User: I have a nanobody designed against the enamine deaminase RidA from Pseudomonadota. How does it sit on its target?

Target: MSEFMVNFIAFNESRDTCQMVLVEGPWDGDIEDHLRGLQDRMFGCLNAALDGQLAAQFPEAKGLNVLIRIDCYDVPRDEVEAFFGRFTDGIAAMSDYSAAGSPYVCQFLFEISFDTVADA

Starting nanobody: EVQLVESGGRLVRTGGSLRLSCAASGSTSIIDMMGWFRQAPGKEREVVALILVKSIFKWHADFVKGRFTISRDNAKNTVYLQMNSLKPEDTAVYYCAAEDFLRGDDYWGQGTQVTVSS

Predicted starting complex, target first:
């Protein structure tokens, strides 16, 4: 069982970034419960990257950038986007991820999208 | 609701050391980030150090790096600021702050006075 709850891991073409992809939605009508679940997933991803759990499963991720990407569908956009902004602003205030000797992450990057899946 | 109570501020001599404590009570599970801010007379409040309480992320402002260290006791919902090599410029009221990312609420303590004498 995965100790961090991602939908999948992907690497970009230049292989300087490990993407931790979360697929969110549909929500069940309880916004606080939905956001708390998303928050837990996002902190889980941060912690797994920083403490070496990600690199233990994917050795090539060690020392790379980590992109936490949230792909949303059928969620309340305004509330989710506001939370995402507060979370990412909080992380941006902390610019030195090498503190406490974590050798596993170069920097964190964050992306979010809403209902933008192209027709297949 | 979250309440923050600082303690530990006092008069110390230049070069001395001091540890500030901030105890959080109430709905503390909602807190995502805690930190220390300070405000000297006639100056704007400034961030000193931050910690993500649900992670190992710590941050210190450049003017305190190497001298101050933020830390947390997870079991007690308490953050600390260890202040070493104190200078008269460090004289300020030090405030503990906490943030709830989910709701966007900020919480502040009452402040504790730190005075560094020559």

Model: Every structure and effect here comes from computational prediction, with nothing measured in a lab. Numbering is sequential along each chain, rather than by an antibody scheme.

The nanobody covers a mostly helical surface and a neighbouring loop. Its Met33, Leu50, Leu52, Phe57 and Trp59 gather around target Met94 in that loop. In CDR3, Phe101 and Leu102 lie against target Phe83 and nearby residues, and both form backbone hydrogen bonds with target Arg86. Binder Asp32 and Lys54 hydrogen-bond to target Gln39, binder Ser55 does so with target Asn47, and binder Arg103 forms a salt bridge with target Glu32. This design is the first incumbent, the running best against which a variant is compared.

User: What does F101E/G104W do?

Model: Predicted affinity is far lower. In the incumbent, Phe101 sits among target Phe43, Phe83, Arg86, Phe87 and Gly90, while binder Gly104 only grazes Arg86. The variant has no reliable placement. Burying a carboxylate among aromatic rings is probably costly, but the bulky tryptophan could also be responsible.

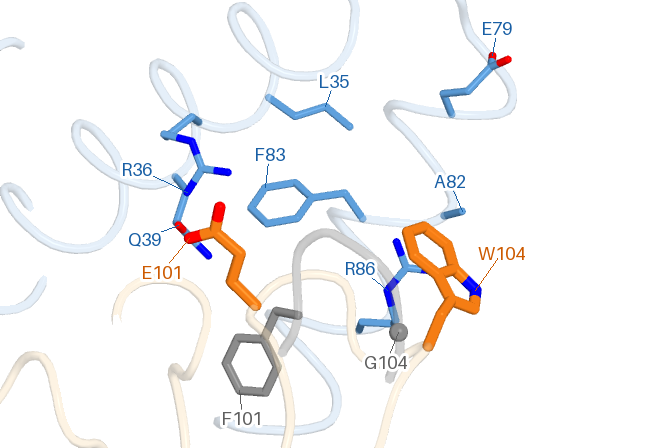
F101E/G104W is overlaid on the incumbent's pose near target Phe83 and Arg86, with old side chains gray, new ones orange and target residues blue. Each close-up shows one of several predicted models, with close polar atoms joined by dashes; the text counts only contacts that most of the models share.

User: And R103N/G104Q?

Model: This pair also has much lower predicted affinity, and its pose is uncertain. Neutral asparagine cannot replace the salt bridge from binder Arg103 to target Glu32, and glutamine may restrict a CDR3 shape that glycine allows. Their effects cannot be separated here.

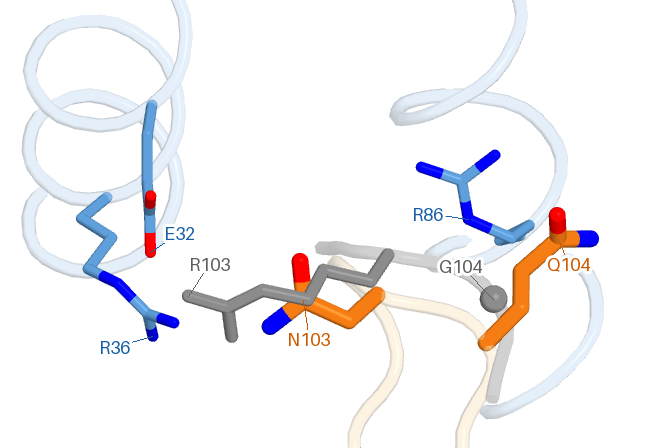
R103N/G104Q is shown with target Glu32, Arg36 and Arg86.

User: How does L50I/F101P fare?

Model: It comes out far lower in predicted affinity, with no dependable binding geometry. Proline removes both the ring of binder Phe101 and its backbone NH, at a position that hydrogen-bonds to target Arg86. That is a plausible cause, though isoleucine might also disturb the contact between binder Leu50 and target Met94.

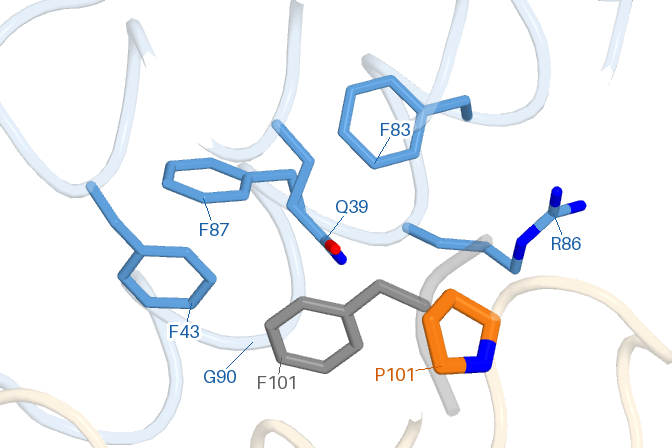
F101P is overlaid on the incumbent's pose among target Phe43, Phe83, Arg86 and Phe87.

User: What about K54Y?

Model: Predicted affinity is about the same, so the incumbent stays. Like lysine, tyrosine at this CDR2 position rests on target Phe43 and makes a backbone hydrogen bond to target Asn47. The hydrogen bond to target Gln39 disappears, while binder Leu102 gains contact with that glutamine. The lysine's amino group therefore seems dispensable.

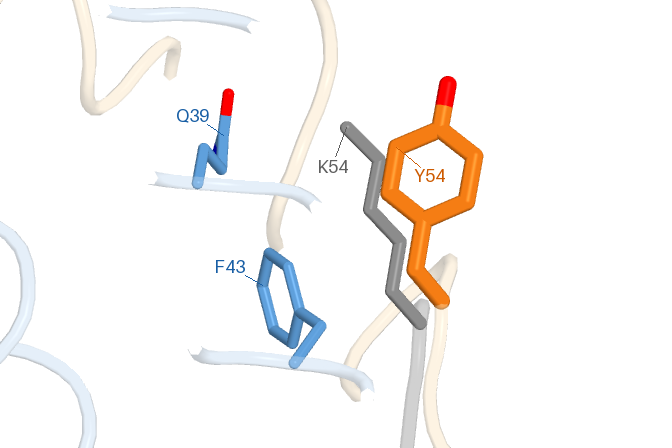
K54Y is shown beside target Gln39 and Phe43.

User: What happens with I51K?

Model: There is no real change in predicted affinity, and the substitution is not kept. Isoleucine and lysine alike only brush target Met94 from this CDR2 position, which may be why adding a charge matters so little.

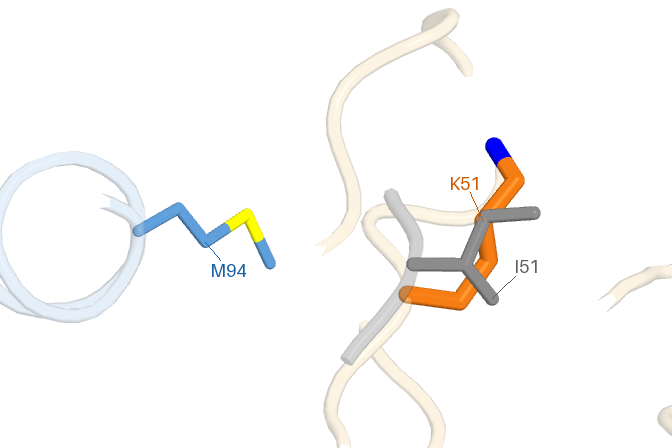
I51K is shown near target Met94.

User: How about K54M/S55Q?

Model: Predicted affinity is much lower, and the nanobody cannot be placed with confidence. Methionine cannot reproduce the lysine's hydrogen bond to target Gln39, and glutamine may be too long to match the serine's bond to target Asn47. Since K54Y gives up the first bond harmlessly, S55Q is the likelier cause, though the pair does not isolate it.

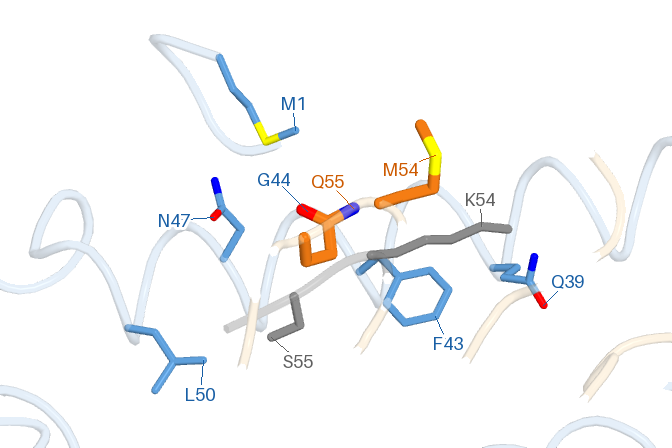
K54M/S55Q is shown with target Gln39, Phe43, Asn47 and Leu50.

User: What does F57W/F101E give?

Model: It gives far lower predicted affinity and no trustworthy pose. Binder Phe57 normally lies against target Leu46, Leu50, Met94, Tyr97 and Phe108, where tryptophan may be too large. F101E again brings charge to an aromatic patch, and either substitution could account for the loss.

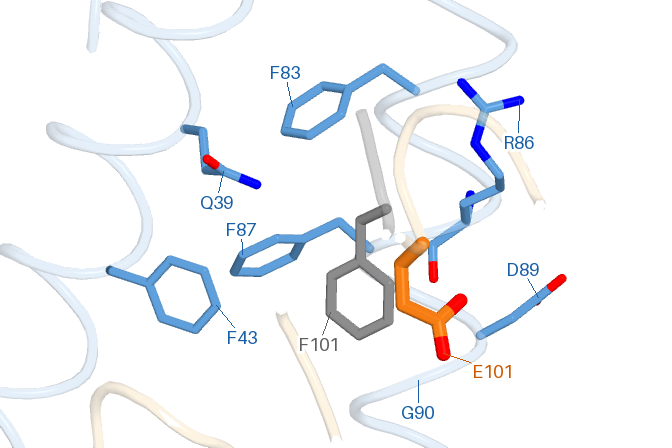
F101E is overlaid on the incumbent's pose beside target Phe43, Phe83, Arg86 and Phe87.

User: And S55Y by itself?

Model: That single substitution makes predicted affinity far lower. Binder Ser55 hydrogen-bonds to target Asn47, whereas the variant has no settled pose from which to read contacts. Tyrosine also has a hydroxyl, but carries it much farther from the backbone, so this position probably needs a small side chain.

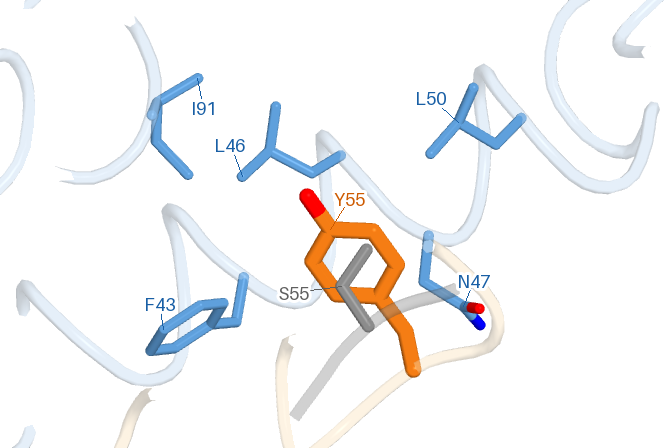
S55Y is shown among target Phe43, Leu46, Asn47 and Leu50.

User: What about I51F/F101V?

Model: Again predicted affinity is much lower, with the placement unresolved. Valine is hydrophobic but probably too short to span the target phenylalanines that binder Phe101 reaches. Binder Ile51 hardly meets target Met94 and tolerates lysine, although a ring there could still distort CDR2. The starting design remains the incumbent.

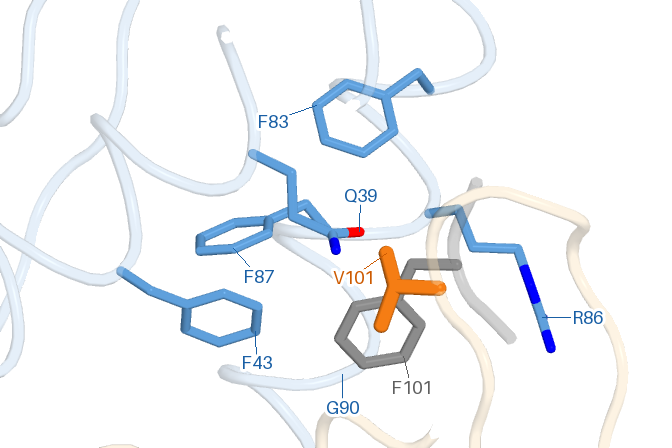
F101V is shown with target Phe43, Phe83, Arg86 and Phe87.

User: What does F57L do?

Model: Predicted affinity is far higher, and this variant becomes the incumbent. Leucine keeps the contacts with target Leu50, Met94 and Tyr97, gives up Leu46 and Phe108, and adds Ile91. Elsewhere, binder Leu102 picks up target Gln39. A smaller, branched side chain may settle into this hydrophobic patch more comfortably than a rigid ring.

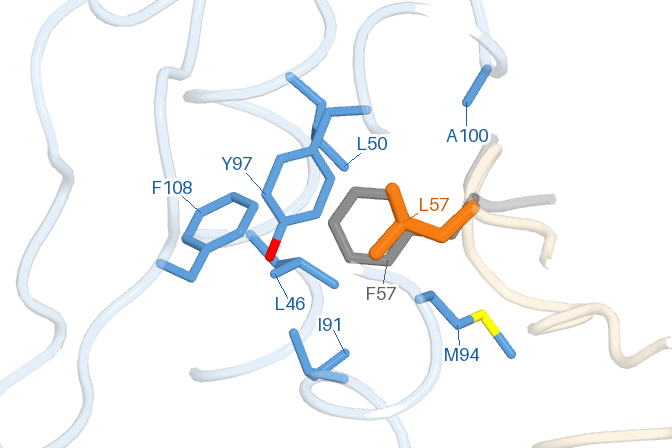
F57L is shown among target Leu46, Leu50, Ile91, Met94, Tyr97 and Phe108.

User: With Leu57 in place, how does V53M fare?

Model: It has higher predicted affinity and is carried forward with F57L. Neither valine nor methionine at this CDR2 position touches the target consistently, so the contacts do not explain the gain.

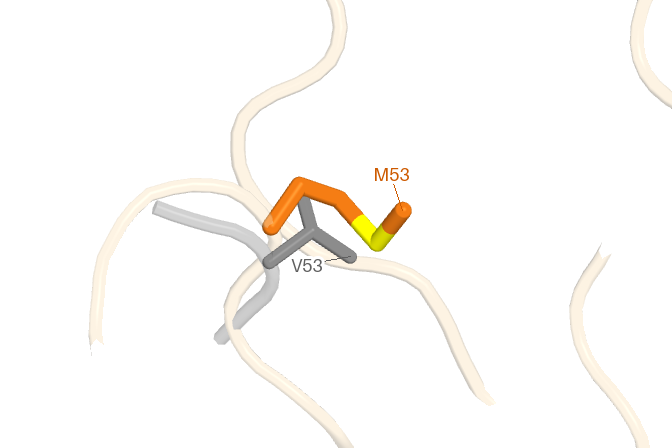
V53M is shown with no target residue close enough to draw.

User: And F101Y?

Model: Predicted affinity is lower, so Phe101 stays. Tyrosine retains the contacts with target Phe43, Phe83, Arg86 and Phe87 and the backbone hydrogen bond to Arg86, but loses touch with Gly90. Its hydroxyl may be awkward to accommodate in these largely nonpolar surroundings.

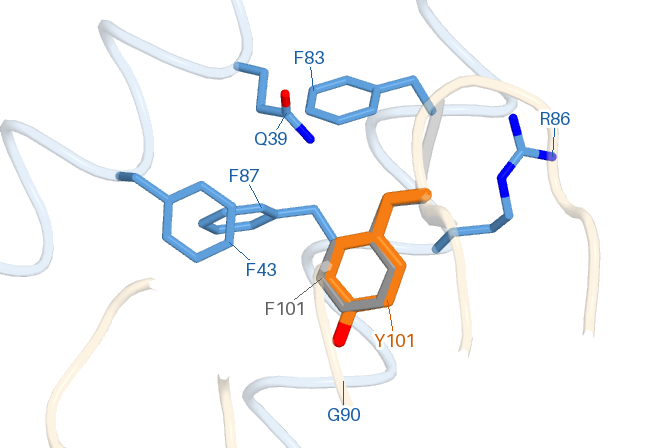
F101Y is shown beside target Phe43, Phe83, Phe87 and Gly90.

User: How about F101W?

Model: This leaves predicted affinity essentially level, and the incumbent stands. Tryptophan meets the same target residues as phenylalanine, including Gly90, and preserves the backbone bond to Arg86. The site seems to accept a larger aromatic group without rewarding it, which suggests that tyrosine's drawback is not simply size.

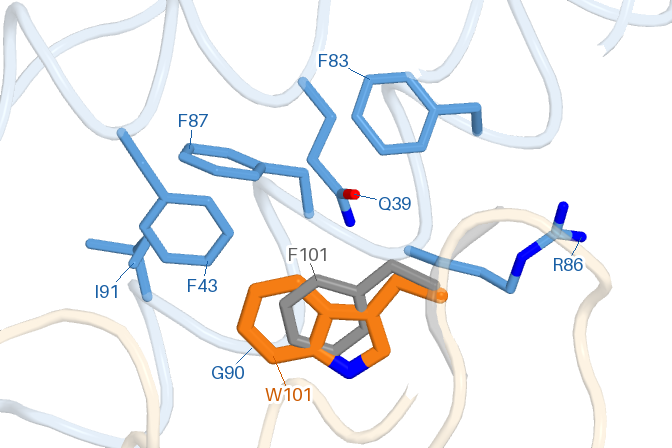
F101W is shown among target Phe43, Phe83, Arg86, Phe87 and Gly90.

User: What happens with I56V/L102I?

Model: Predicted affinity is higher, and both substitutions join the incumbent. In CDR2, Ile56 rests on target Leu50, whereas valine only skims that residue and target Asn47. In CDR3, isoleucine keeps leucine's contacts with target Leu35, Arg36, Gln39 and Phe83, along with the backbone bond to Arg86.

Binder Asp32 and Phe101 lose contact with target Phe43, and binder Arg103 is no longer close to the like charge of target Arg36. Less repulsion or a better fit could contribute, but neither substitution can be credited alone.

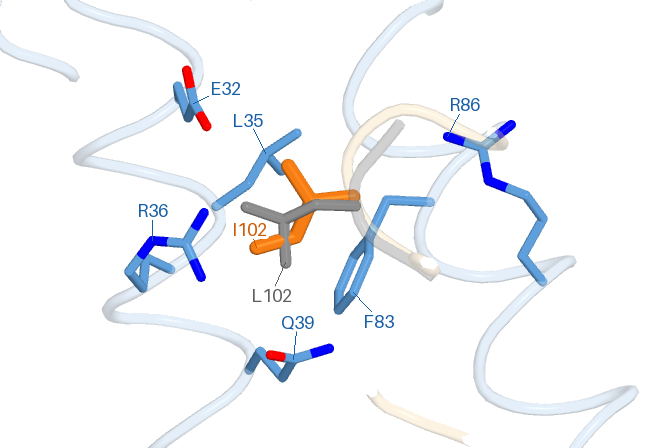
L102I is shown with target Leu35, Arg36, Gln39, Phe83 and Arg86.

User: What about I102V from there?

Model: Predicted affinity hardly moves, so Ile102 is retained. Valine still meets target Leu35, Arg36 and Phe83 and keeps the backbone bond to Arg86, while trading target Gln39 for Glu32. Binder Ile30 now touches target Arg36, binder Asp100 forms a salt bridge with it, and binder Trp59 reaches target Ala93. These additions may only offset the shorter side chain.

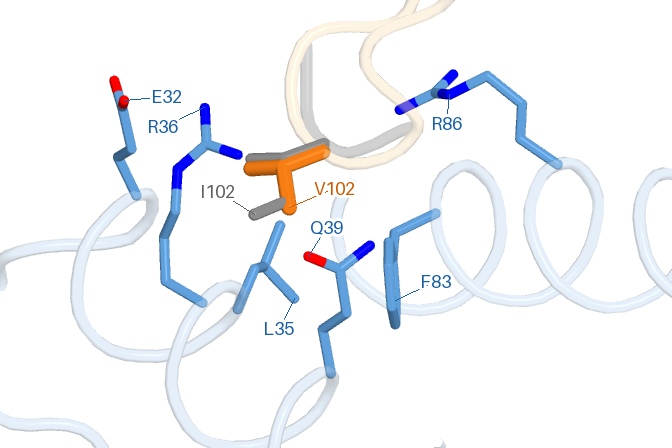
I102V is shown beside target Glu32, Leu35, Arg36 and Phe83.

User: What does K54W do?

Model: It is about even with the incumbent in predicted affinity and is not adopted. Tryptophan keeps the contact with target Phe43 and the backbone bond to Asn47. It removes the lysine's positive charge near target Arg36, but also its hydrogen bond to Gln39. Those effects may cancel, or both may be small.

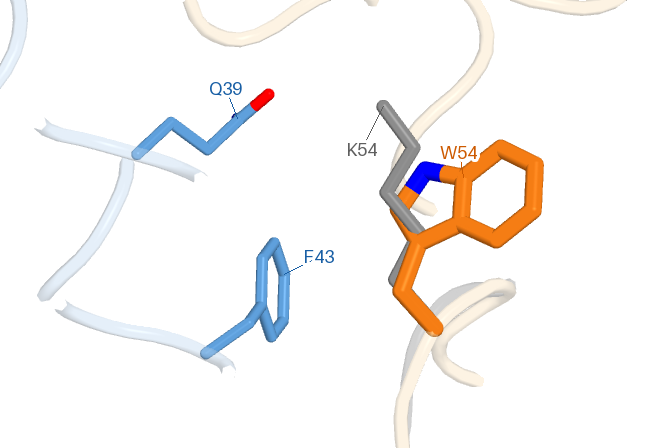
K54W is shown next to target Gln39 and Phe43.

User: And K54R?

Model: Predicted affinity is again similar, and Lys54 remains. Arginine forms a salt bridge with target Asp40 in place of the bond to Gln39 and the closeness to Arg36, while binder Ser55 loses contact with target Phe43. Like lysine, tyrosine and tryptophan, it rests on Phe43 and bonds to Asn47 through its backbone, suggesting that these shared features matter more than the side chain's tip.

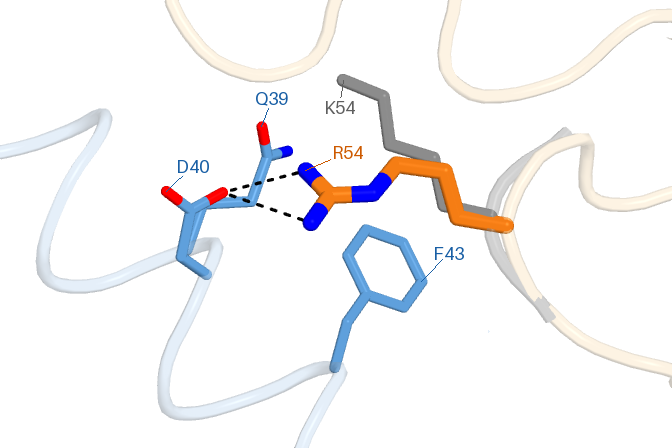
K54R is shown with target Gln39, Asp40 and Phe43.

User: Which design ranks best overall?

Model: The best carries V53M/I56V/F57L/L102I. It has a confidently modelled interface and far higher predicted affinity than the start, with F57L giving the largest step.

Final nanobody: EVQLVESGGRLVRTGGSLRLSCAASGSTSIIDMMGWFRQAPGKEREVVALILMKSVLKWHADFVKGRFTISRDNAKNTVYLQMNSLKPEDTAVYYCAAEDFIRGDDYWGQGTQVTVSS

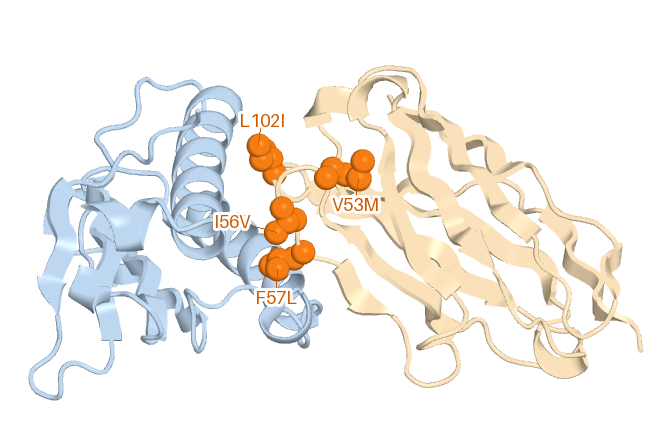
The whole final complex shows the target in pale blue and the binder in pale orange, with the V53M/I56V/F57L/L102I side chains as orange spheres.

User: What does this target want from a binder?

Model: The predictions favor well-fitted hydrophobic side chains on two patches. Around target Met94, these are binder Met33, Leu50, Leu52, Leu57 and Trp59, with leucine much preferred to phenylalanine at 57. Around target Phe83, they are phenylalanine or tryptophan at binder position 101 and isoleucine or valine at 102, with both backbones bonding to target Arg86.

Alongside these, the predictions favor keeping a small Ser55 against target Asn47 and, less certainly, Arg103 paired with target Glu32 and followed by Gly104. Binder position 54 accepts several long or aromatic side chains over target Phe43. Binder Met53 is favored for reasons the contacts leave open, and Val56 is supported only together with Ile102.

The clearest things to avoid in the binder are bulk at 55 and tyrosine at 101. Glutamate, proline and valine at 101 also look unfavorable, although each appears only with another substitution. Extra contacts or salt bridges do not by themselves bring higher predicted affinity on this surface, where side-chain shape seems to count for more.